The starting design is a 64-residue minibinder of three helices, set against a PadR-like transcriptional regulator from Cyanobacteriota.

Target sequence: MALAHAILSVLINSPCSGYDLAKRFDQSVEGSVGFFWEASFQQIYRELNRLEEKGWLQAEKVLQENRPDKKIYSVTDSGKQQLCDWIVEAETATPLKNDLLVKLYAGYLVKRETIVSKLETHRREHHQRLAVYQEIEKKFFLKPQELPDDWKFKYVTLRCGIQSENAWLAWCDEMITFLSSPADTIDLKY

Starting design: SEEEKEREIARLLNMSADLLIMMVAAGASSGRALRTRRRLLSLVSDVQETRSPEAIKRLRDFLT

Folding the sequences together gives this model.
């Protein structure tokens, strides 16, 4: 996903300053944002300038007491059209990179307990993520069919996260059980 | 005014939801990301339940 489209998606319903936007990409989404959405303050401001030059964003100066003036960015009609054009474009398959799966593929080379421990660690992490997603659902999405359309699509995104975490948890449980079953003993050095 | 207060609450809650859903879409998984999400959800709850100037200020400070 290009940084430009992520910026347009955020700003279309929530105009904000470049500083506020950069915080969303740099500080609030550590780790996972770094794969697709990681951007430094410099990258965010450079992209904001580029999008403004293209006429996809516009900026309004807002006076602030006891602070320098700041620019509030919003998406123009042209910027909205560009985002819509991008949304209707077909997606190409993205390569799946997952170090855990590679480690499991070769996992027979180490002690079984080591592999089970890895699965248990991932299970705890997925459980924690699921709990957060479920709290979001309770706070914002109690009656999703009654929500405005933009919020319905936030709900669609959240449900993908919830279902993905449930799938990870089910897989972890199944494989921990599978690998903890009695089997022929093999002495391994790890 | 009360009207200005309600507009500010709505703005802050919309920003909070956008940020949380972006974190879901990005699949953020670190311990720091989880603590940040929990902190944000707690601040949202305080505003939703109390609507106090103190709760609003804490949420605003976190988001800005």
């Amino acid at each position: 996903m290009a940084l430009a489209h992520a910026i347009l998606s955020v700003l279309i319903n929530s105009p904000c300053s470049g500083y506020d936007l950069a915080k969303r990409f740099d500080q609030s989404v550590e780790g996972s944002v770094g794969f697709f959405w990681e951007a430094s303050f410099q990258q965010i401001y450079r992209e904001l300038n580029r999008l403004e030059e293209k006429g996809w964003l516009q900026a309004e100066k807002v006076l602030q007491e006891n602070r320098p003036d700041k620019k509030i960015y919003s998406v123009t009609d042209s910027g909205k059209q560009q985002l819509c054009d991008w949304i209707v474009e077909a997606e190409t398959a993205t390569p799946l990179k997952n170090d855990l799966l590679v480690k499991l593929y070769a996992g027979y080379l180490v002690k079984r307990e080591t592999i089970v421990s890895k699965l248990e660690t991932h299970r705890r992490e997925h459980h924690q993520r699921l709990a957060v997603y479920q709290e979001i659902e309770k706070k914002f999405f109690l009656k999703p069919q009654e929500l405005p359309d933009d919020w319905k699509f936030k709900y669609v995104t959240l449900r993908c996260g919830i279902q993905s975490e449930n799938a990870w948890l089910a897989w972890c449980d199944e494989m921990i059980t599978f690998l903890s079953s009695p089997a022929d003993t093999i002495d391994l050095k790890y | 005014s009360e009207e200005e207060k309600e507009r500010e609450i709505a703005r802050l809650l919309n920003m909070s939801a956008d940020l949380l859903i972006m974190m879901v879409a990005a699949g953020a998984s670190s311990g720091r990301a989880l603590r940040t999400r929990r902190r944000l959800l707690s601040l949202v709850s305080d505003v939703q339940e109390t609507r106090s100037p103190e709760a609003i200020k804490r949420l605003r400070d976190f988001l800005t």

The binder's first two helices lie across a helical face of the target. From the first, Asn14, Ala17, Leu20, Ile21 and Val24 meet a largely hydrophobic patch formed by the target's Tyr133, Ile136, Phe140, Phe141, Trp151, Thr157 and Leu158, while the binder's Asp18 forms a salt bridge with the target's Lys154. From the second, Leu34, Arg37, Leu41, Val44 and Ser45 follow the target helix from Gln128 to Phe140. In the loop between the two, Ser29 rests on the target's Arg129.

All structures and binding effects described here are computed, and none is an experimental measurement. Every change is to the binder, and each variant is made from and compared with the template, meaning the best design so far.

## Variant 1: positions 17 and 34

Glycine in place of Ala17, with phenylalanine in place of Leu34, is predicted to be harmless but no improvement, so the template stays. Without its methyl group, position 17 only grazes the target's Phe140 and Trp151. The ring at 34 keeps leucine's contact with the target's Gln128 and adds Val132, and the binder's Arg38 gains a salt bridge to the target's Glu135. Loss and gain may cancel.

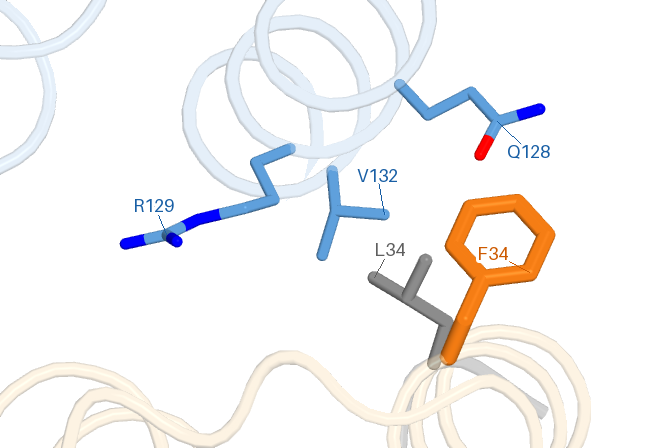
Phenylalanine in place of Leu34 near the target's Gln128, Arg129 and Val132, with the old side chain gray, the new one orange and target residues blue. Throughout, dashed lines are the polar contacts of just the one model drawn; some don't hold up in repeat predictions, and the text doesn't count them.

## Variant 2: positions 14 and 20

Serine in place of Asn14 and arginine in place of Leu20 are together predicted to be very harmful. In the template, Asn14 lies against the target's Trp151 and Leu20 against its Ile136, but the variant cannot be placed reliably. Putting a charge on a hydrophobic patch is a plausible cause, though the shorter side chain at 14 may contribute.

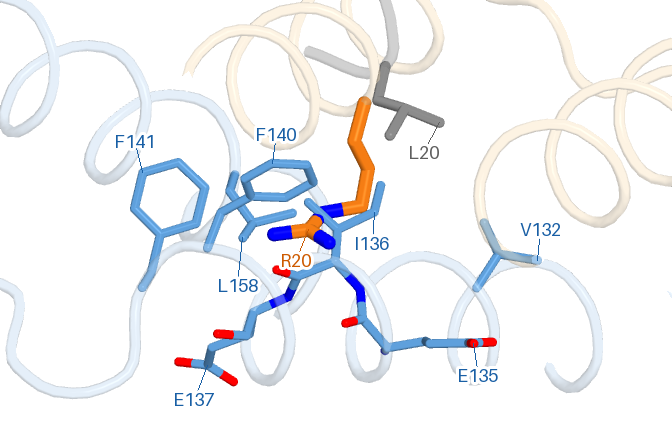
Arginine in place of Leu20, laid onto the template's pose, near the target's Ile136, Phe140 and Leu158.

## Variant 3: positions 19 and 44

With asparagine in place of Leu19 and tyrosine in place of Val44, the predicted effect is harmful. Leu19 has no consistent partner on the target, whereas Val44 sits against the target's Phe140. The variant's binding mode is uncertain. Tyrosine may fit poorly in valine's space, or asparagine, a weak helix former, may unsettle the first helix.

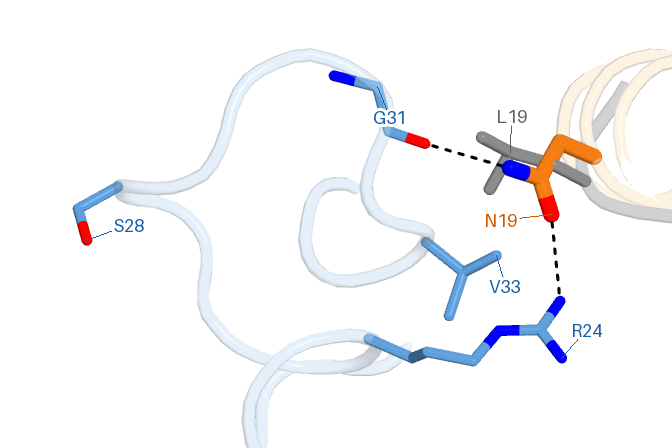
Asparagine in place of Leu19, with the target's Arg24, Ser28, Gly31 and Val33.

## Variant 4: positions 29 and 44

Aspartate in place of both Ser29 and Val44 is predicted to be very harmful. The original residues touch the target's Arg129 and Phe140 respectively, and no dependable pose remains after the changes. Although aspartate could in principle pair with the arginine, a carboxylate against the phenylalanine would give up water without gaining a partner, which may be the greater cost.

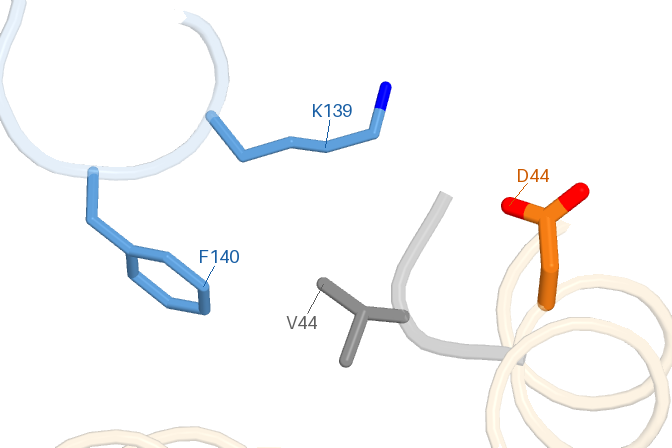
Aspartate in place of Val44, laid onto the template's pose, beside the target's Lys139 and Phe140.

## Variant 5: position 37

Glutamine in place of Arg37 is predicted to be helpful, and this variant becomes the template. Both side chains lie on the target's Val132, which the binder's Arg38 now touches too. The contacts differ little, so the reason is uncertain. A neutral residue may sit more comfortably on a hydrophobic valine, with the target's positive Arg129 one helical turn away.

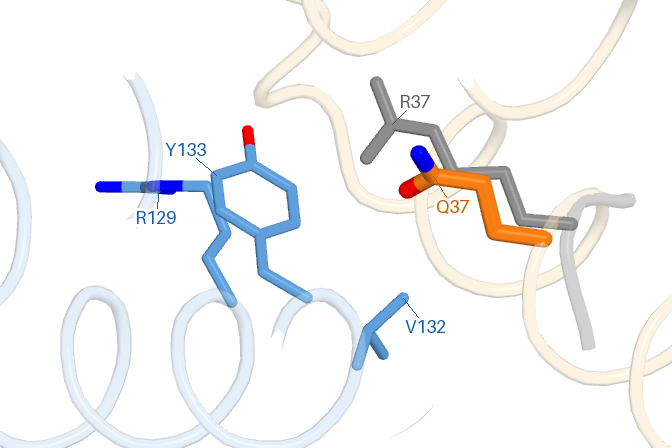
Glutamine in place of Arg37, with the target's Arg129, Val132 and Tyr133.

## Variant 6: positions 32, 36, 41 and 64

This variant has leucine in place of Arg32, asparagine in place of Thr36, lysine in place of Leu41 and aspartate in place of Thr64, a set predicted to be very harmful. In the template, Arg32 touches the target's Ser28, Thr36 has no regular contact, and Thr64 makes a backbone hydrogen bond to the target's Lys23. Leu41 covers the target's Glu135, Ile136 and Lys139. The variant has no trustworthy pose. A charge over Ile136 is one suspect among four.

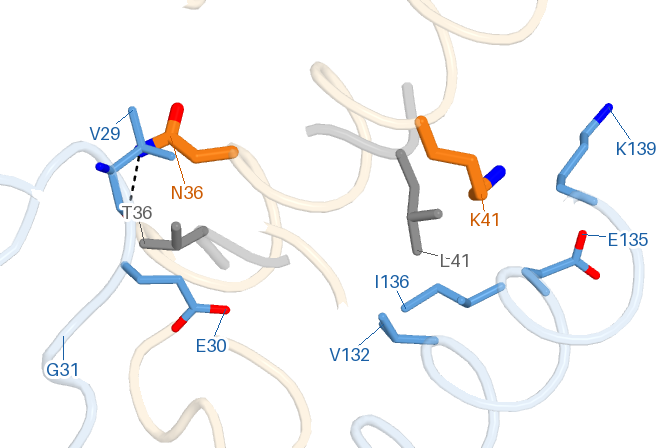
Lysine in place of Leu41 and asparagine in place of Thr36, with target residues including Val29, Glu135, Ile136 and Lys139.

## Variant 7: position 26

The prediction for serine in place of Ala26 is that it is harmless, with no real gain, and it is not kept. Alanine, at the end of the first helix, touches Phe35 and Phe36 in a target loop, while serine touches only Phe35. The two are close in size, which probably explains the tolerance.

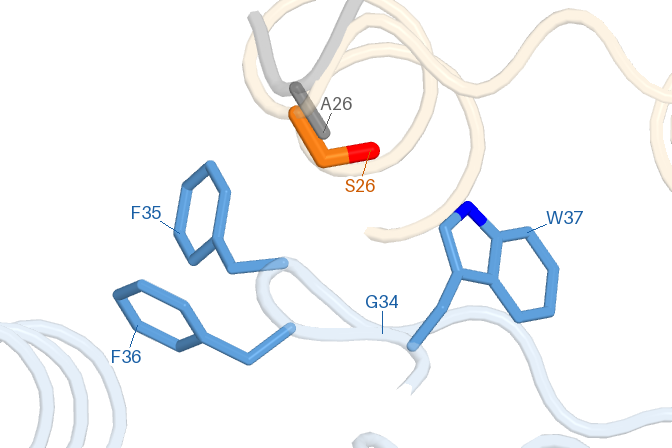
Serine in place of Ala26, beside the target loop from Gly34 to Trp37.

## Variant 8: position 21

Tryptophan in place of Ile21 is predicted to be very harmful. Isoleucine nestles among the target's Phe141, Lys154, Thr157 and Leu158, and with tryptophan the binder finds no convincing placement. Both are hydrophobic, so shape is the likely problem: a broad, rigid ring system may not fit this pocket.

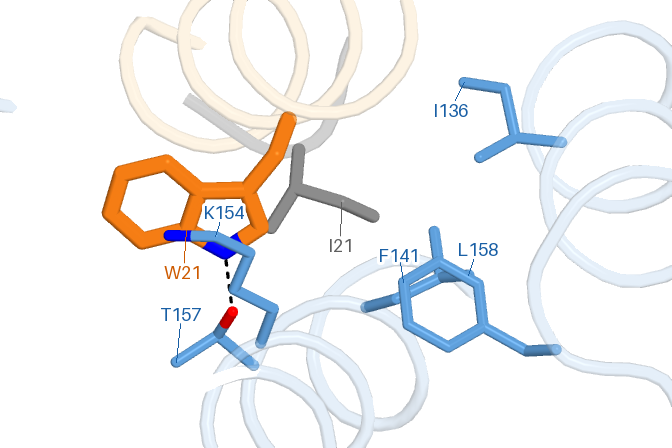
Tryptophan in place of Ile21, among the target's Ile136, Phe141, Lys154, Thr157 and Leu158.

## Variant 9: positions 13 and 19

Methionine in place of Leu13, together with isoleucine in place of Leu19, is predicted to be helpful, and both join Gln37 in the template. The leucines only brush the target's Phe140 and Val33 respectively. Now Met13 lies firmly on Phe140, and Ile19 on the target's Val33 and Phe35. This added hydrophobic contact seems to outweigh the packing that the binder's Asp18 and Leu41 lose with the target's Lys154 and Lys139, though either change could be responsible.

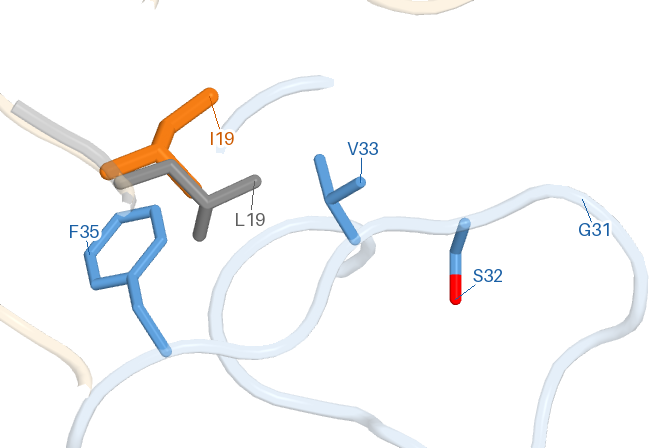
Isoleucine in place of Leu19, with the target's Gly31, Ser32, Val33 and Phe35.

## Variant 10: positions 21, 24, 33 and 44

Alanine in place of both Ile21 and Val24, isoleucine in place of Ala33 and arginine in place of Val44 are predicted to be very harmful in combination. No reliable pose emerges. The alanines would leave space where Ile21 fills its pocket and Val24 meets the target's Tyr133 and Leu158, and arginine brings a charge to the target's Phe140. Ala33 has no lasting target contact to lose. Several hydrophobic contacts probably suffer at once.

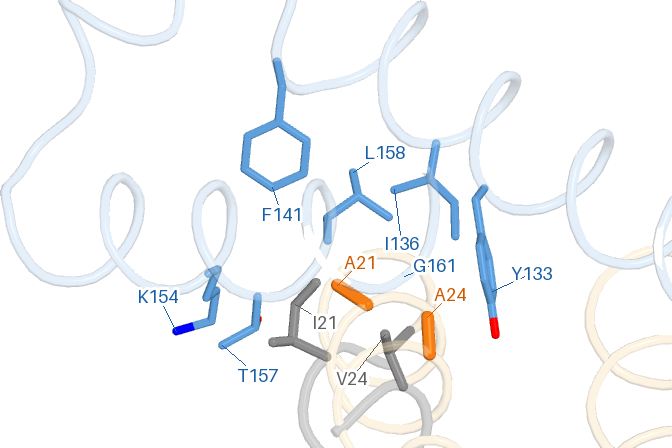
Alanine in place of Ile21 and Val24, near the target's Tyr133, Phe141, Thr157 and Leu158.

## Variant 11: position 21

Glutamine in place of Ile21 is predicted to be very harmful. It still touches the target's Phe141, Lys154 and Leu158, and hydrogen-bonds to the Lys154 backbone, but no longer reaches Thr157. Elsewhere, the binder's Ser29 gains a hydrogen bond, Gln48 loses one, and Ile19 leaves the target's Val33. One hydrogen bond in the pocket probably cannot repay the cost of burying an amide there.

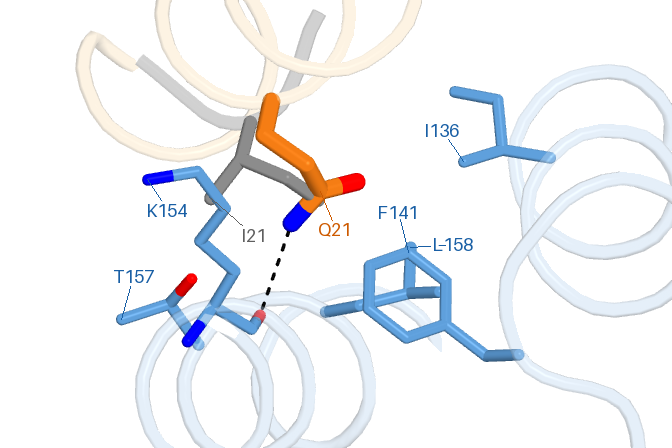
Glutamine in place of Ile21, with the target's Phe141, Lys154, Thr157 and Leu158.

## Variant 12: positions 28, 34, 45 and 48

Here serine in place of Ala28, valine in place of Leu34, aspartate in place of Ser45 and leucine in place of Gln48 are jointly predicted to be harmful. Position 28 stays marginal, and Val34 keeps leucine's contact with the target's Arg129. Asp45 turns a hydrogen bond with the target's Lys139 into a salt bridge, but also approaches its negative Glu135. Leu48 cannot make glutamine's hydrogen bond to the Lys139 backbone. Repulsion and the missing bond may outweigh the new ion pair.

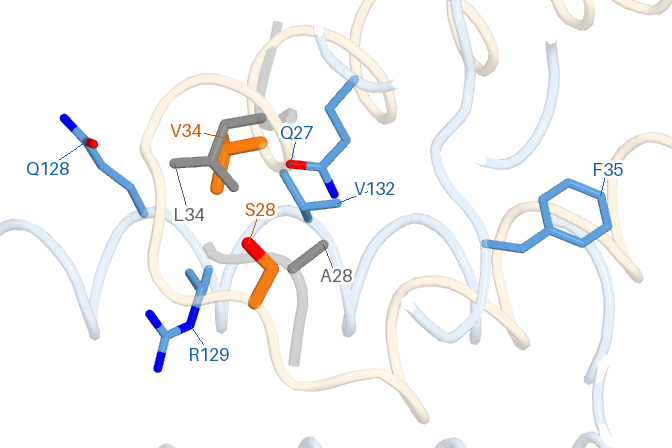
Valine in place of Leu34 and serine in place of Ala28, near the target's Phe35, Gln128, Arg129 and Val132.

## Variant 13: positions 26, 34, 37 and 38

Serine in place of Ala26, methionine in place of both Leu34 and Gln37, and glutamate in place of Arg38 are predicted to be helpful, and all four enter the template. Where alanine touched the target's Phe36, Ser26 hydrogen-bonds to the backbone of its Phe35 and rests on its Trp37. Met34 stays on the target's Arg129 and Glu38 on its Val132, while Met37 extends from Val132 to Tyr133. The binder's Met23 and Ala28 take over from Met22 on the target's Phe36.

Broader nonpolar coverage may explain the gain, but no single change can claim it. Serine at 26 made no difference alone in an earlier template.

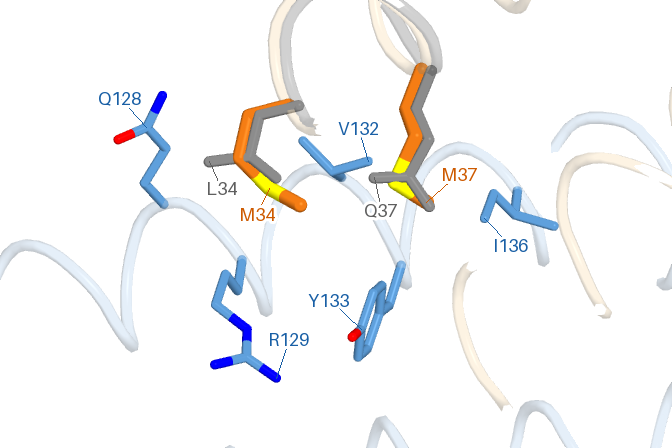
Methionine in place of Leu34 and Gln37, along the target's Gln128, Arg129, Val132, Tyr133 and Ile136.

## Variant 14: position 34

Glutamine in place of Met34 is predicted to be harmful. It keeps the contact with the target's Arg129 and adds a hydrogen bond to the backbone of its Gln128, while the binder's distant Asn14 loses one to the target's Trp151. The carbon stem of an arginine can serve as a hydrophobic surface, and methionine may suit it better than an amide does.

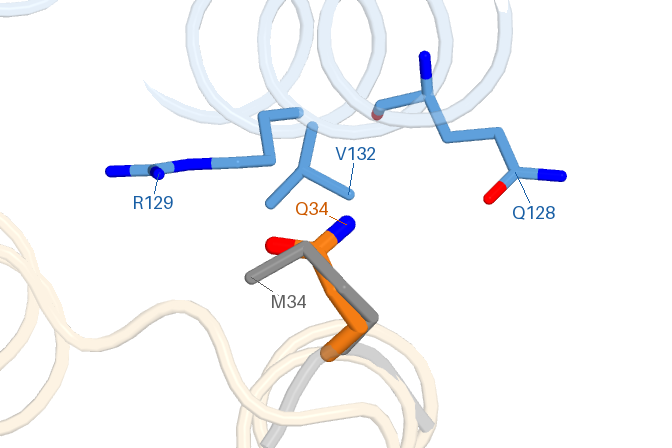
Glutamine in place of Met34, with the target's Gln128, Arg129 and Val132.

## Variant 15: position 41

With tryptophan in place of Leu41, the predicted effect is very harmful. The ring retains leucine's contacts with the target's Glu135 and Ile136 and adds Lys139 and Phe140. However, the binder's Leu20 loses Phe140, and contacts with the target's Phe36 and Trp37 are reshuffled. The larger side chain may touch more only by displacing well-seated neighbours.

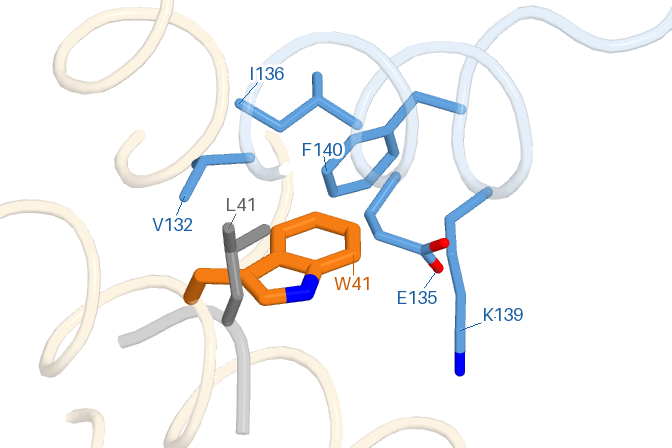
Tryptophan in place of Leu41, against the target's Glu135, Ile136, Lys139 and Phe140.

## Variant 16: position 29

Asparagine in place of Ser29 is predicted to be harmful. Both residues touch the target's Arg129, so the local contact does not explain the result. Farther off, the binder's Ile19 loses the target's Phe35, and its Arg32 and Thr36 lose the target's Phe36. A small serine may help the connecting loop position both helices.

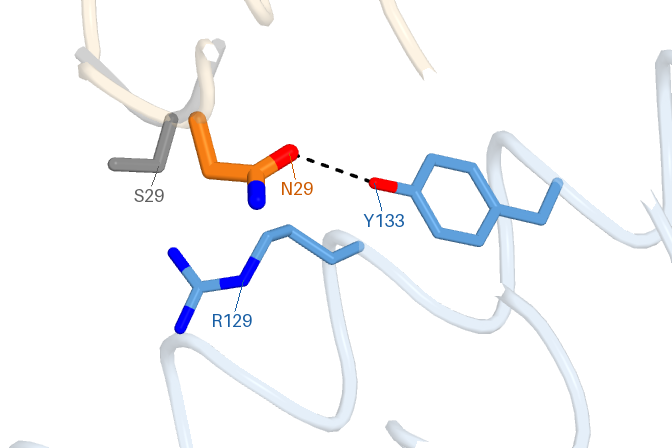
Asparagine in place of Ser29, beside the target's Arg129 and Tyr133.

## Variant 17: positions 19, 30, 34 and 44

Valine in place of Ile19, alanine in place of Ser30, asparagine in place of Met34 and glutamine in place of Val44 are predicted to be very harmful as a group. The binder shifts. Ile19 spans the target's Arg24, Val33, Gly34 and Phe35, but valine reaches only Gly31. Position 30, previously marginal, meets the target's Glu125, Gln128 and Arg129, and position 34 slides from Arg129 to Val132. Gln44 stays on the target's Phe140, but the binder's Met13 leaves it, and Met22 and Met23 leave the target's Phe35. The new contacts apparently cannot replace the lost aromatic packing.

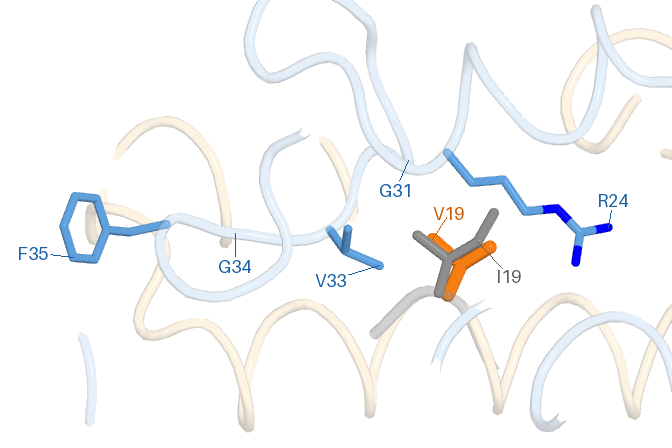
Valine in place of Ile19, with the target's Arg24, Gly31, Val33, Gly34 and Phe35.

## Variant 18: positions 19, 26, 32 and 35

Lysine in place of Ile19, glycine in place of Ser26, aspartate in place of Arg32 and leucine in place of Arg35 are predicted to be very harmful together. Lys19 trades isoleucine's packing for hydrogen bonds to the backbone of the target's Lys23 and Asp26. Gly26 loses the target's Phe35 and Trp37, as does the binder's Met22. Arg32 lies on the target's Gln27 and Phe36 and hydrogen-bonds to the Gln27 backbone, whereas aspartate only skims the surface. Leu35 gains the target's Val29, which seems little compensation for releasing the aromatic loop.

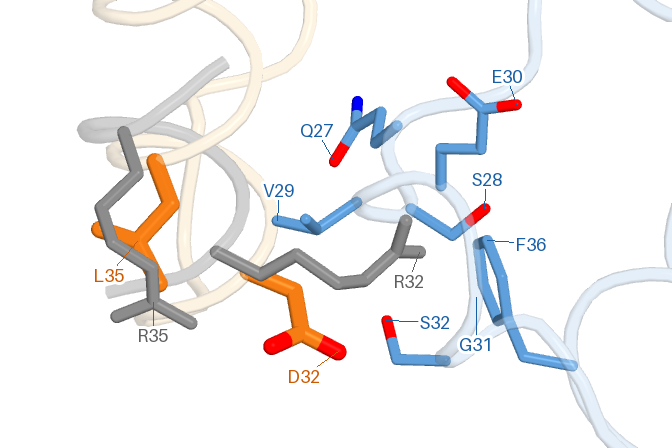
Aspartate in place of Arg32 and leucine in place of Arg35, near the target's Gln27 to Ser32 and Phe36.

## What the predictions favor

The best design is variant 13, which is predicted to be far better than the start and has a confidently modelled interface. It carries six changes: Met13, Ile19, Ser26, Met34, Met37 and Glu38.

Final design: SEEEKEREIARLMNMSADILIMMVASGASSGRAMRTMERLLSLVSDVQETRSPEAIKRLRDFLT

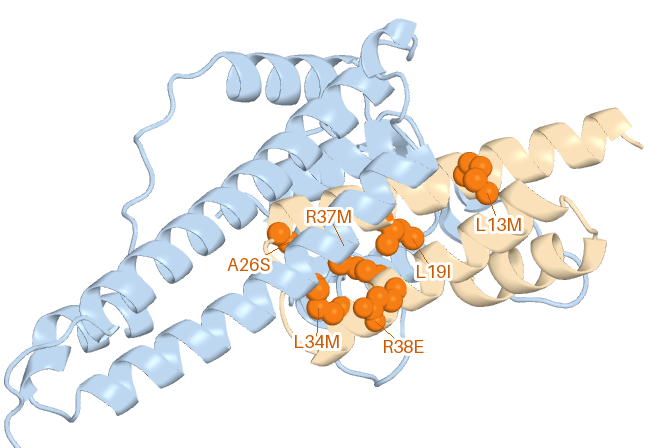
The whole final complex, with the target pale blue, the binder pale orange and side chains that differ from the start as orange spheres.

The predictions favor well-fitted hydrophobic side chains on the target's helical face. The clearest cases in the binder are isoleucine at 21, in the pocket by the target's Phe141 and Leu158, and leucine at 41, over its Ile136. Methionine beats glutamine at 34, and glutamine beats arginine at 37, where the best design has methionine. The binder's Met13, Leu20, Val24 and Val44 complete this surface, although they were only changed in combinations.

The target's loop from Val33 to Trp37 offers a second site, held by the binder's Ile19, Met22, Met23, Ser26 and Arg32, with serine preferred to asparagine at nearby 29. Polar contacts line the rim, where the binder's Asn14 and Asp18 meet the target's Trp151 and Lys154, and its Ser45 and Gln48 meet the target's Lys139.

The predictions argue against tryptophan at 21 or 41, polar or charged residues on the hydrophobic patch, and changes that loosen the hold on the aromatic loop. An extra hydrogen bond or a larger contact area does not appear to make up for a poorer fit.